Nanobody edits against a Rhodococcus ABC transporter substrate-binding protein

Target, the Rhodococcus ABC transporter substrate-binding protein: MDEKRQHATYDKLSAIAPTVGPPPGLSTAYGTTVEQQTELVAKALGKEAEGKALLSGLDAKFDAAIAANPSFAGKTAAVGAYSIDGYGAYVPGDARADFMTRLGFTIPTAITEKATGNFYIPVANENLNLFDADLTVLLPIFLDSSAFANDPLLRAIPSAQEGHLLILDDPALVNAFSSGSVPGLTYAIDNAVPKFASTLVA

Starting nanobody, numbered sequentially along the chain: EVQLVESGGGQVETGGSLRLSCQASGSTSSIYYMAWFRQRPGKEREFVATIFSRSGSTTYGSSVKGRFTISRDNAKSTVYLQMNSLKPEDTAVYYCYANLRYGNSWGQGTQVTVSS

In silico complex, binder last:
């Protein structure tokens, strides 16, 4: 990768992590799957067998999580963040939303209808009912979760009233869940999926 | 986007057999797994069986394990549910399900009725 292309890619990636979502325009550069990215890097390094093994291991991890949690299929999951800019929801194409759909969840139609080429939409305090789902997962971004965990408007949504609101506030887990990499997704399967399962049955 | 069309439902006596089919069309290469769910009268939808696209491995709900078999024909983009030793409690609407990268799809459902 030439210096200009590598620099532009780094700037876009740096703007995402540890942010609430990709900047405008980055979604087209981020439209590749973990499979496509892993295969591309492995080919560039002459390590295609190792790349294949990583992807097979990730698939086996997902398959095991799905087999252990067949009730995820057909349930809705809303995934969002709270940052200095307030609340926002992740939409299909973002790694966090795509992780949930890979497990069998559906992103609520109310959220997907608002996605217009971005992988993240701001959610005004008046519209927190957009997060209502069978499971609601929220991430603190550059904040302690105390900034929003007891927000009366958030706690009023039906999923929160039912005990189906999960705040992922472990920094290692938030970073892994946000990464979209084989190691990050592997860590998230091992450490977030059990929390999803226990929160759904609460 | 994937569309799912079920067929093969109907009435059968206790101890009998039926084979359900689910044909997928559209972006079928995007499917991570296909599954069957059922909704019994007055009950919530419950898991029946899954087949994973890459490995071909299968899983079953405890109430159907040993009696039902999920299988696939990749050339026809079709998943089957062979239901043997049917019981009245297997009476339900059976739904095909497909999990994809960008979401998931449900079929319209097919009625299976097992008479005593």
């Amino acid at each position: 990768m030439d210096e200009k292309r590598q620099h532009a890619t780094y700037d876009k990636l740096s703007a995402i992590a540890p942010t609430v979502g990709p900047p405008p325009g980055l979604s087209t550069a981020y439209g590749t799957t973990v499979e496509q990215q892993t295969e591309l890097v492995a080919k560039a390094l002459g390590k295609e067998a190792e790349g294949k093994a990583l992807l097979s291991g990730l698939d086996a991890k997902f398959d095991a999580a799905i087999a252990a949690n067949p009730s995820f299929a057909g349930k809705t999951a809303a995934v969002g963040a709270y940052s200095i800019d307030g609340y926002g929801a992740y939409v299909p194409g973002d790694a966090r939303a795509d992780f949930m759909t890979r497990l069998g969840f559906t992103i609520p139609t109310a959220i997907t209808e608002k996605a217009t080429g971005n992988f993240y939409i701001p959610v005004a305090n008046e519209n927190l009912n957009l997060f209502d789902a069978d499971l609601t997962v929220l991430l603190p971004i550059f904040l302690d979760s105390s900034a929003f965990a007891n927000d009366p408007l958030l706690r009023a949504i039906p999923s929160a009233q039912e005990g189906h609101l999960l705040i992922l506030d472990d920094p290692a887990l938030v970073n892994a869940f946000s990464s979209g990499s084989v190691p990050g997704l592997t860590y998230a399967i091992d450490n977030a999926v059990p929390k999803f399962a226990s929160t759904l049955v609460a | 986007e994937v569309q799912l069309v079920e067929s093969g439902g109907g009435q059968v006596e206790t101890g009998g057999s039926l084979r359900l089919s689910c044909q997928a069309s559209g972006s079928t290469s995007s499917i991570y797994y296909m599954a069957w769910f059922r909704q019994r009268p007055g009950k919530e939808r419950e898991f029946v069986a899954t087949i994973f696209s890459r490995s071909g491995s299968t899983t079953y709900g405890s109430s159907v394990k040993g009696r039902f078999t999920i299988s696939r024909d990749n050339a026809k983009s079709t998943v089957y549910l062979q239901m043997n030793s049917l019981k009245p409690e297997d009476t339900a609407v059976y739904y095909c399900y497909a999990n994809l990268r960008y979401g998931n799809s449900w079929g319209q459902g097919t009625q299976v009725t097992v008479s005593s």

All structures and effects described here are computed, and none has been measured by experiment.

1. Modeling suggests that with Tyr97→Trp/Arg101→Glu the binder loses affinity relative to the starting design, our first reference. In CDR3, Arg101 lies against target Thr33 and forms salt bridges with target Glu35 and Asp98. Glutamate gives these up and only grazes target Thr101. Trp97 still rests on target Ala73 but lacks the tyrosine's hydrogen bond to the target Gly104 backbone. Reversing a charge beside two acids is a plausible cause, though the edits cannot be separated, and neither is kept.

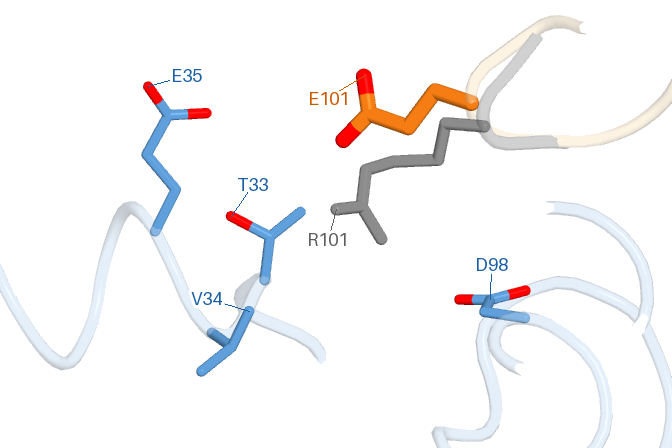
Arg101→Glu near target Thr33, Val34, Glu35 and Asp98, with the old side chain in gray, the new one in orange and target residues in blue. These views use one predicted model apiece and draw its polar contacts as dashes; the text follows the consensus of the predictions, so the two can differ.

2. The predicted affinity of Tyr33→Gly/Tyr97→Phe is about equal to that of the reference. Removing the CDR1 ring at 33 ends its contact with target Ile66, while Phe97 stays on target Ala73 without the hydroxyl that reached the Gly104 backbone. New hydrogen bonds, from binder Tyr32 to target Glu35 and from binder Asn99 to target Arg102, may offset these losses. The starting design remains the reference.

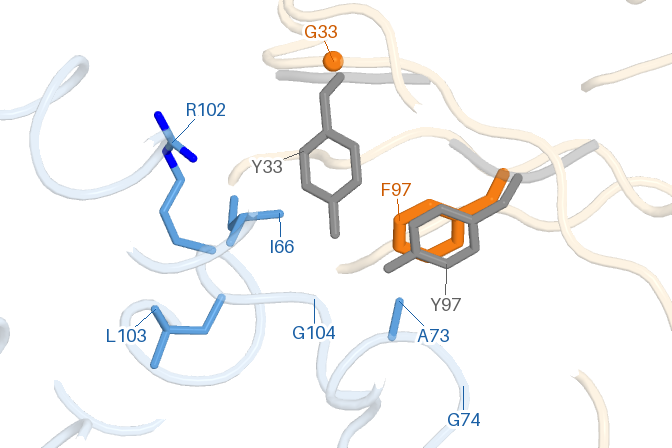
Tyr97→Phe and Tyr33→Gly, with target Ile66, Ala73, Gly74, Arg102, Leu103 and Gly104.

3. With Phe52→Asn/Leu100→Tyr, the modeled affinity rises above the reference. In CDR2, Phe52 sits on the target helix at Asp63 and Ile66. Asparagine trades the Ile66 contact for hydrogen bonds to target Asp59 and Asp63, as suits an amide facing carboxylates. Binder Arg54 adds a salt bridge to target Glu35, and binder Arg101 now bonds to the target Gly31 backbone. Position 100 only brushes target Thr101 with either side chain. The visible changes point to position 52, but this mutant cannot apportion the credit. Both edits enter the new reference.

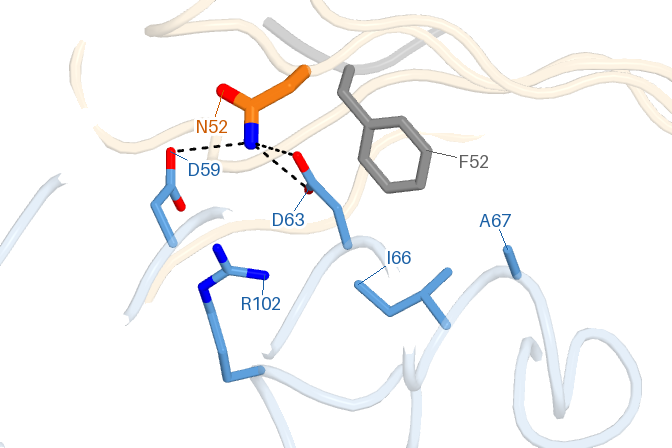
Phe52→Asn, with target Asp59, Asp63, Ile66, Ala67 and Arg102.

4. The Arg101→Asp mutant is predicted to be a weaker binder than the reference. Arginine lies along target Thr33 and donates a hydrogen bond to the Gly31 backbone, whereas the short aspartate makes only glancing contact with Thr33. In this pose the position seems to benefit from reach and a donor group, both of which aspartate lacks. Arg101 stays.

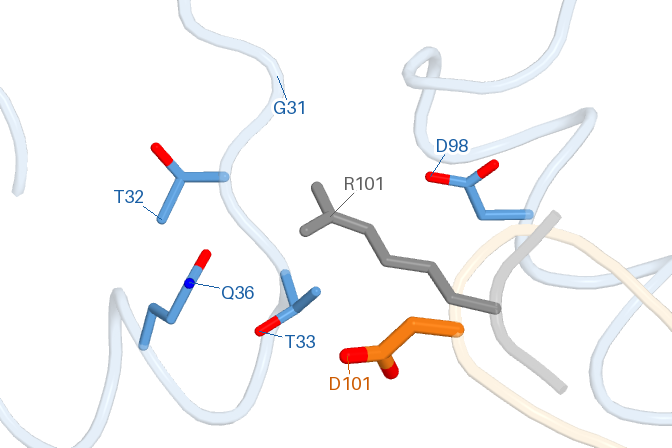
Arg101→Asp, with target Gly31, Thr32, Thr33, Gln36 and Asp98.

5. Set against the reference, Tyr33→Arg/Asn52→Pro/Tyr97→Asp/Tyr102→Gln comes out far behind in predicted affinity. The mutant cannot be placed reliably on the target, so we know only what the old residues did. The three tyrosines rest on target Ile66, Ala73 and Pro92 respectively, and Asn52 bonds to target Asp59 and Asp63. Putting charged or polar groups on those nonpolar spots while removing the amide probably disturbs too much at once. All four edits are dropped.

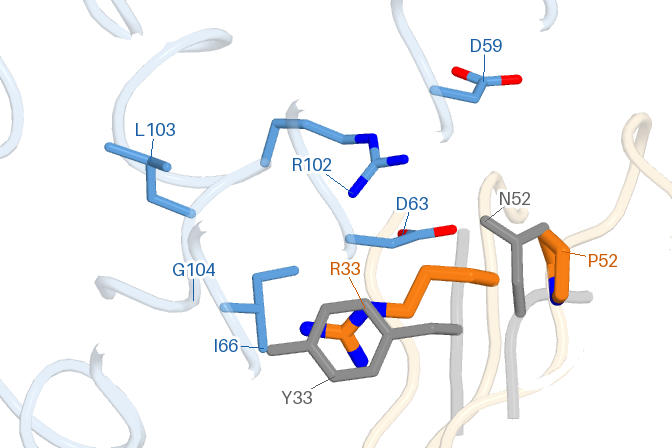
Tyr33→Arg and Asn52→Pro, with target Asp59, Asp63, Ile66, Arg102, Leu103 and Gly104.

6. Modeling suggests that Asn52→Leu/Tyr100→Gly costs the binder much of its affinity. Again no dependable pose emerges. Leucine cannot reproduce the hydrogen bonds from Asn52 to target Asp59 and Asp63. Tyr100 hardly meets the target, but glycine there could loosen CDR3. Either edit might be responsible, and the reference is unchanged.

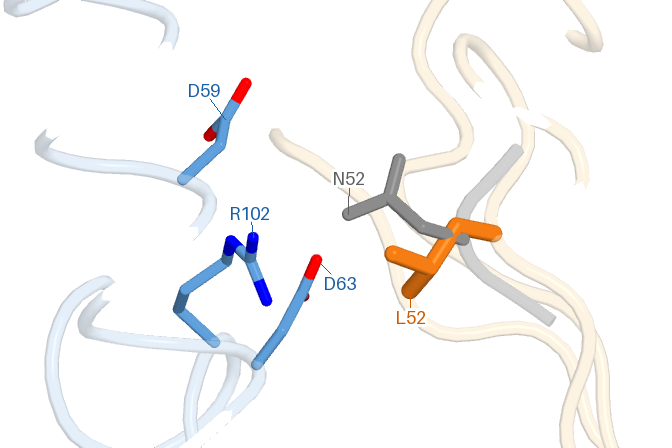
Asn52→Leu, with target Asp59, Asp63 and Arg102.

7. For Tyr32→Leu/Ser55→Gln, the computed binding is far poorer than that of the reference, and the mutant's position on the target is uncertain. Binder Tyr32 lies against target Arg102, and an aromatic ring is generally a better partner for arginine than leucine is. Ser55 in CDR2 only skims target Asp63. Losing the ring is the more obvious explanation, although a larger side chain at 55 could also interfere. Neither edit is kept.

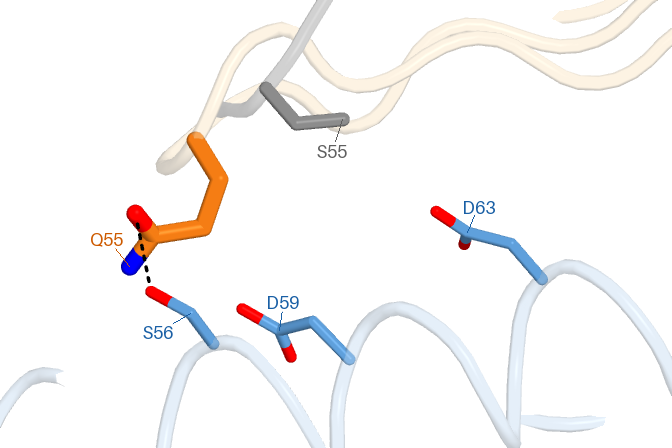
Ser55→Gln, with target Ser56, Asp59 and Asp63.

8. With Arg54→Asn, the predicted affinity sinks below the reference. This CDR2 arginine forms salt bridges with target Glu35 and Asp59, at the price of lying near the positive target Arg102. Asparagine avoids that repulsion but loses both bridges and scarcely reaches Asp59. The attraction to the acids appears to outweigh the nearby like charge, and Arg54 stays.

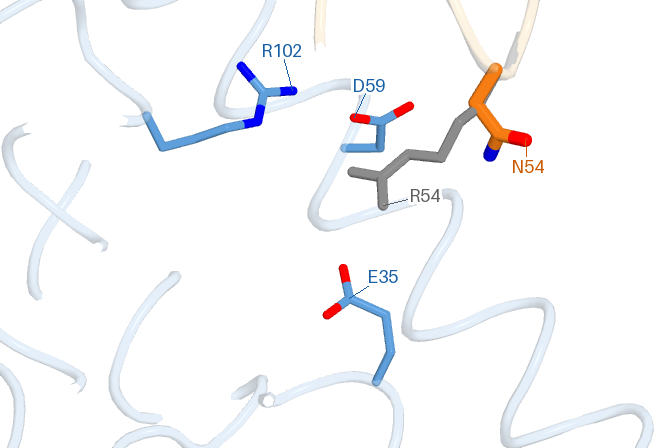
Arg54→Asn, with target Glu35, Asp59 and Arg102.

9. The Tyr33→Met mutant is predicted to be a stronger binder than the reference. Where tyrosine touches target Ile66, the flexible methionine covers both Ile66 and Asp63. Binder Asn99 also settles against Ile66 and hydrogen-bonds to target Arg102. In exchange, binder Phe37 and Tyr97 ease off target Ala73, and binder Phe47 leaves target Pro70. The closer fit around Ile66 presumably more than compensates, and Met33 is carried into the new reference.

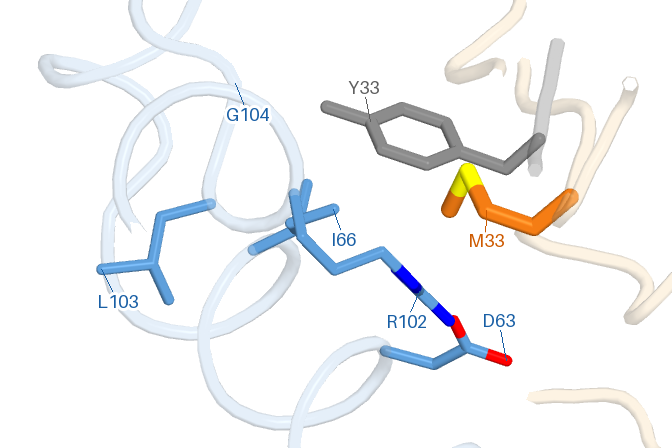
Tyr33→Met, with target Asp63, Ile66, Arg102, Leu103 and Gly104.

10. In modeled affinity, Asn52→Phe comes out behind the reference. The restored ring spreads over target Asp63, Ile66 and Ala67, and the binder's contacts with target Ala73 and Pro70 return to their earlier arrangement. However, the hydrogen bond from Asn52 to Asp63 is gone, and binder Met33 loses its hold on both Asp63 and Ile66. Phe52 and Met33 seem to compete for the same stretch of helix, so the value of one may depend on the other. Asn52 stays.

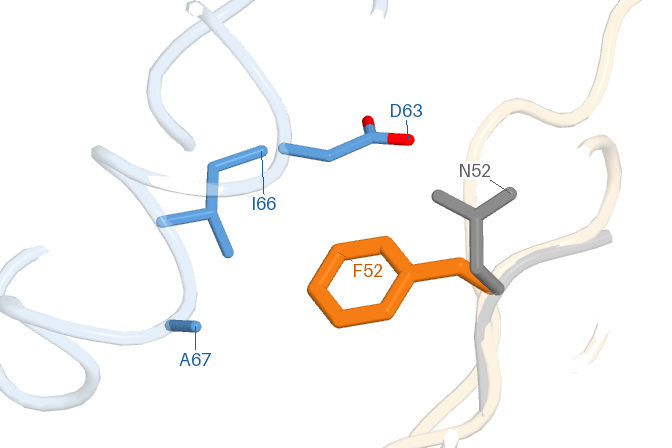
Asn52→Phe, with the old binder laid onto the new pose, and target Asp63, Ile66 and Ala67.

11. Modeling suggests that Arg101→Asp, now made alongside Met33, lowers affinity. Aspartate finds a contact with target Ser27 but gives up the arginine's packing on target Thr33 and its bond to the Gly31 backbone. Binder Arg54 also stops packing against target Glu35. As in mutant 4, the short acid apparently cannot replace what arginine supplies in this pose, and the reference stands.

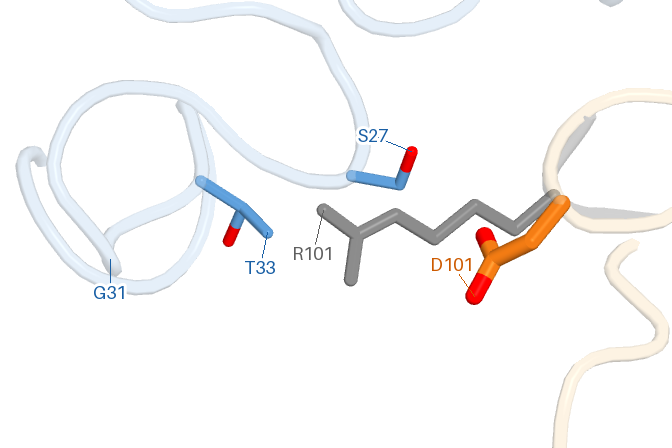
Arg101→Asp, with target Ser27, Gly31 and Thr33.

12. The predicted binding of Tyr97→Asn/Asn104→Phe is much worse than that of the reference, with no trustworthy pose. Binder Asn104, near the end of CDR3, hydrogen-bonds to the backbone of target Gly104 and Phe105, which a phenylalanine side chain cannot do. Tyr97 makes only light contacts in this reference, but its bulk may help support the loop. Loss of the backbone bonds is a likely contributor, though it is not tested alone. Both edits are discarded.

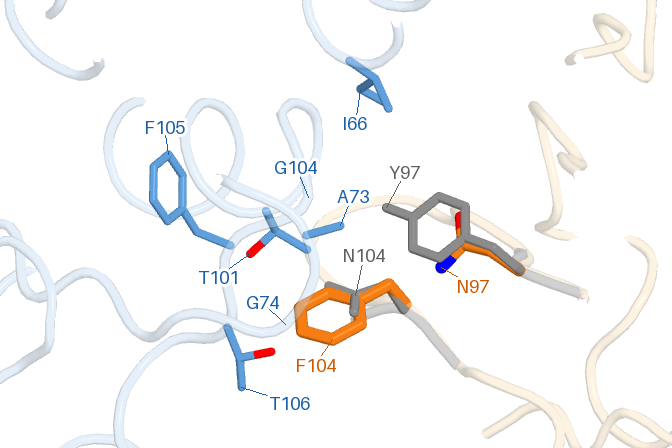
Asn104→Phe and Tyr97→Asn, with the mutant laid onto the earlier design's pose, and target Ile66, Ala73, Gly74, Thr101, Gly104, Phe105 and Thr106.

13. With Met33→Asn/Asn52→Tyr/Arg101→Tyr/Asn104→Pro, the expected affinity falls far below the reference. No convincing placement is found. The edits replace the methionine on target Ile66 and the residues that hydrogen-bond to target Asp63, the Gly31 backbone and the Gly104–Phe105 backbone. Proline may also distort CDR3. With so many anchors altered, no single one can be blamed, and none of the edits is kept.

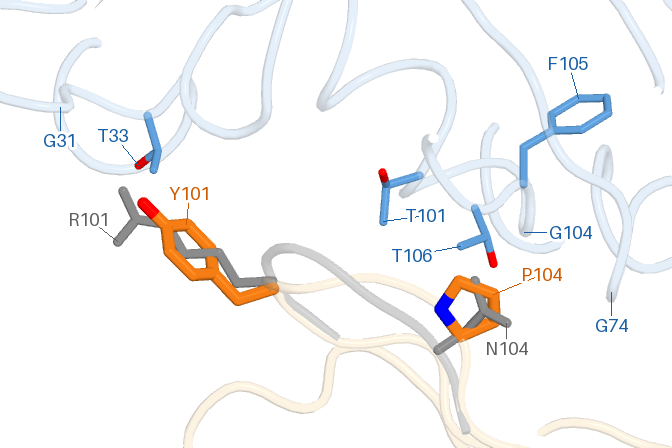
Arg101→Tyr and Asn104→Pro, with the mutant laid onto the earlier design's pose, and target Gly31, Thr33, Gly74, Thr101, Gly104, Phe105 and Thr106.

14. The Asn52→Glu mutant is predicted to be a much weaker binder than the reference. In place of a neutral amide bonded to target Asp63, a negative charge now sits against both Asp59 and Asp63. Glutamate does make a hydrogen bond to the target Ala60 backbone, but repulsion probably dominates. Binder Asn99 also lifts off target Ile66. The edit is dropped.

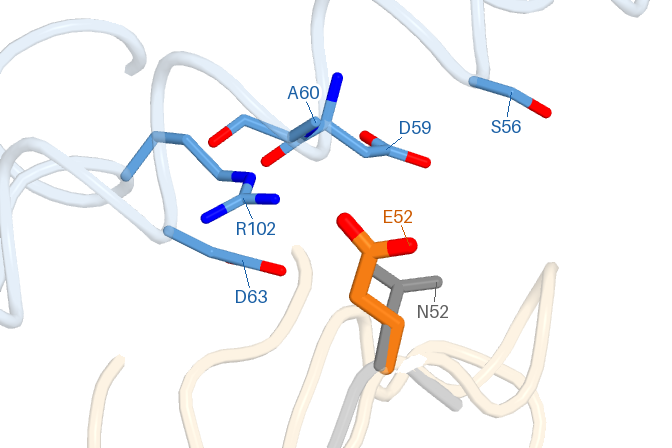
Asn52→Glu, with target Ser56, Asp59, Ala60, Asp63 and Arg102.

15. Set against the reference, Asn52→His comes out far behind in computed affinity. Histidine touches and hydrogen-bonds to target Asp59 instead of Asp63, and binder Arg54 loses its salt bridge to target Glu35. Simply offering a donor to this acidic patch is evidently not enough. The ring may disturb the neighboring arginine, though the contacts do not fully explain so large a drop. Asn52 is retained.

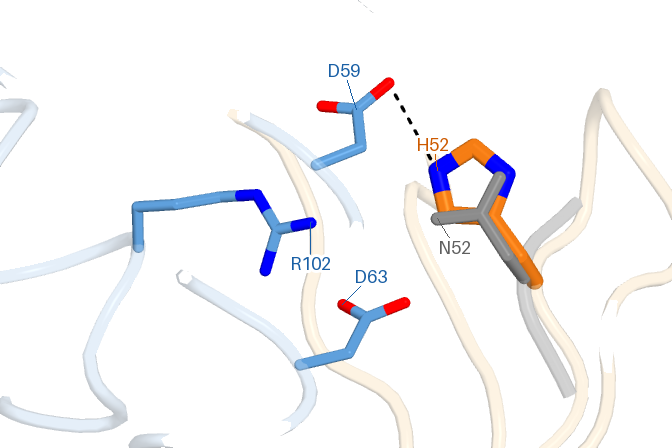
Asn52→His, with target Asp59, Asp63 and Arg102.

16. Modeling suggests that with Met33→Tyr/Asn52→Phe/Arg101→Asp/Gly103→Gln the binder gains affinity over the reference. The pose shifts. Tyr33 rests on target Ile66, Phe52 covers target Asp63, Ile66 and Ala67, and framework Phe37 and Phe47 return to target Ala73 and Pro70. Binder Tyr32 gains a hydrogen bond to target Glu35. Asp101 has no persistent target contact, and Gln103, like the glycine before it, only grazes target Thr101. Asn52→Phe and Arg101→Asp were each unfavorable alone, so their effects seem to depend on their neighbors and the pose. No single edit can take the credit, and all four are carried forward.

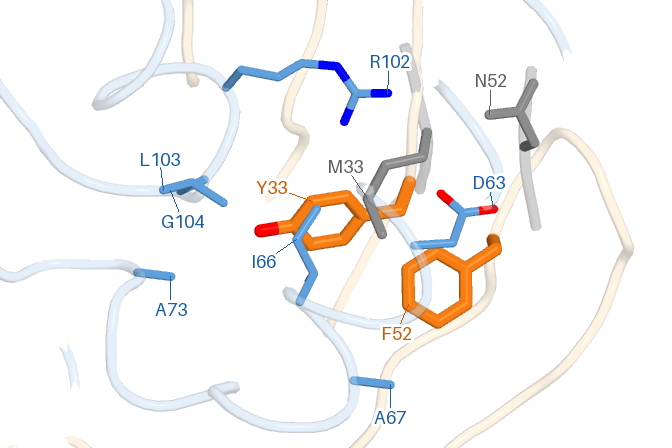
Met33→Tyr and Asn52→Phe, with target Asp63, Ile66, Ala67, Ala73, Arg102, Leu103 and Gly104.

Mutant 16 is the best design of the run, with a confidently modeled interface and predicted binding far better than at the start. Its sequence is: EVQLVESGGGQVETGGSLRLSCQASGSTSSIYYMAWFRQRPGKEREFVATIFSRSGSTTYGSSVKGRFTISRDNAKSTVYLQMNSLKPEDTAVYYCYANYDYQNSWGQGTQVTVSS

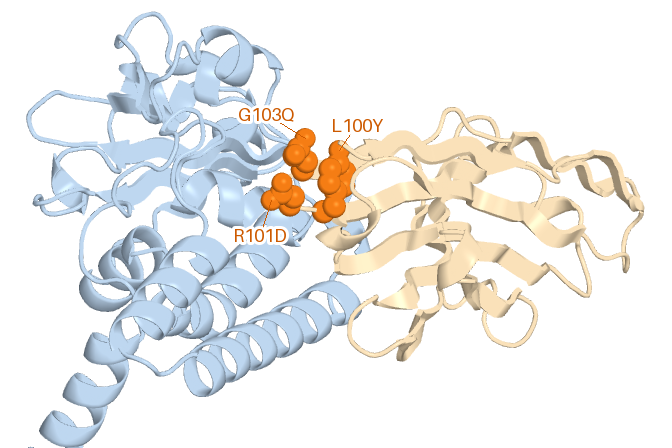
The whole final complex, with the target in pale blue, the binder in pale orange and the side chains that differ from the start as orange spheres.

The net changes are just Leu100→Tyr/Arg101→Asp/Gly103→Gln, none at a position that ends up with a substantial target contact. They may act by reshaping CDR3, since binder Tyr102 now lies against target Thr33, Glu35, Asp98 and Arg102 and hydrogen-bonds to Glu35.

For this target, the predictions favor nonpolar cover over Ile66, Ala67, Pro70 and Ala73, supplied by the binder's Tyr33, Phe52, Phe37, Phe47, Tyr97 and Trp106. Positions 33 and 52 are best chosen together: Met33 pairs better with Asn52 than with phenylalanine, while the best design uses Tyr33 with Phe52. The acidic patch around target Asp59 and Asp63 favors arginine at binder position 54. Tyrosines at binder positions 32 and 102 suit the site formed by target Glu35 and Arg102, and asparagines at 99 and 104 supply hydrogen bonds to the target backbone at Thr101 and Phe105.

The predictions argue against glutamate or histidine at binder position 52 and against shortening Arg54 to asparagine. Replacing binder Tyr32 or Asn104 also looks risky, though each was changed only alongside other edits. At binder position 101, arginine is favored over aspartate while it reaches the target around Gly31 and Thr33, and an acid fares well only in the shifted pose, where it makes no lasting contact.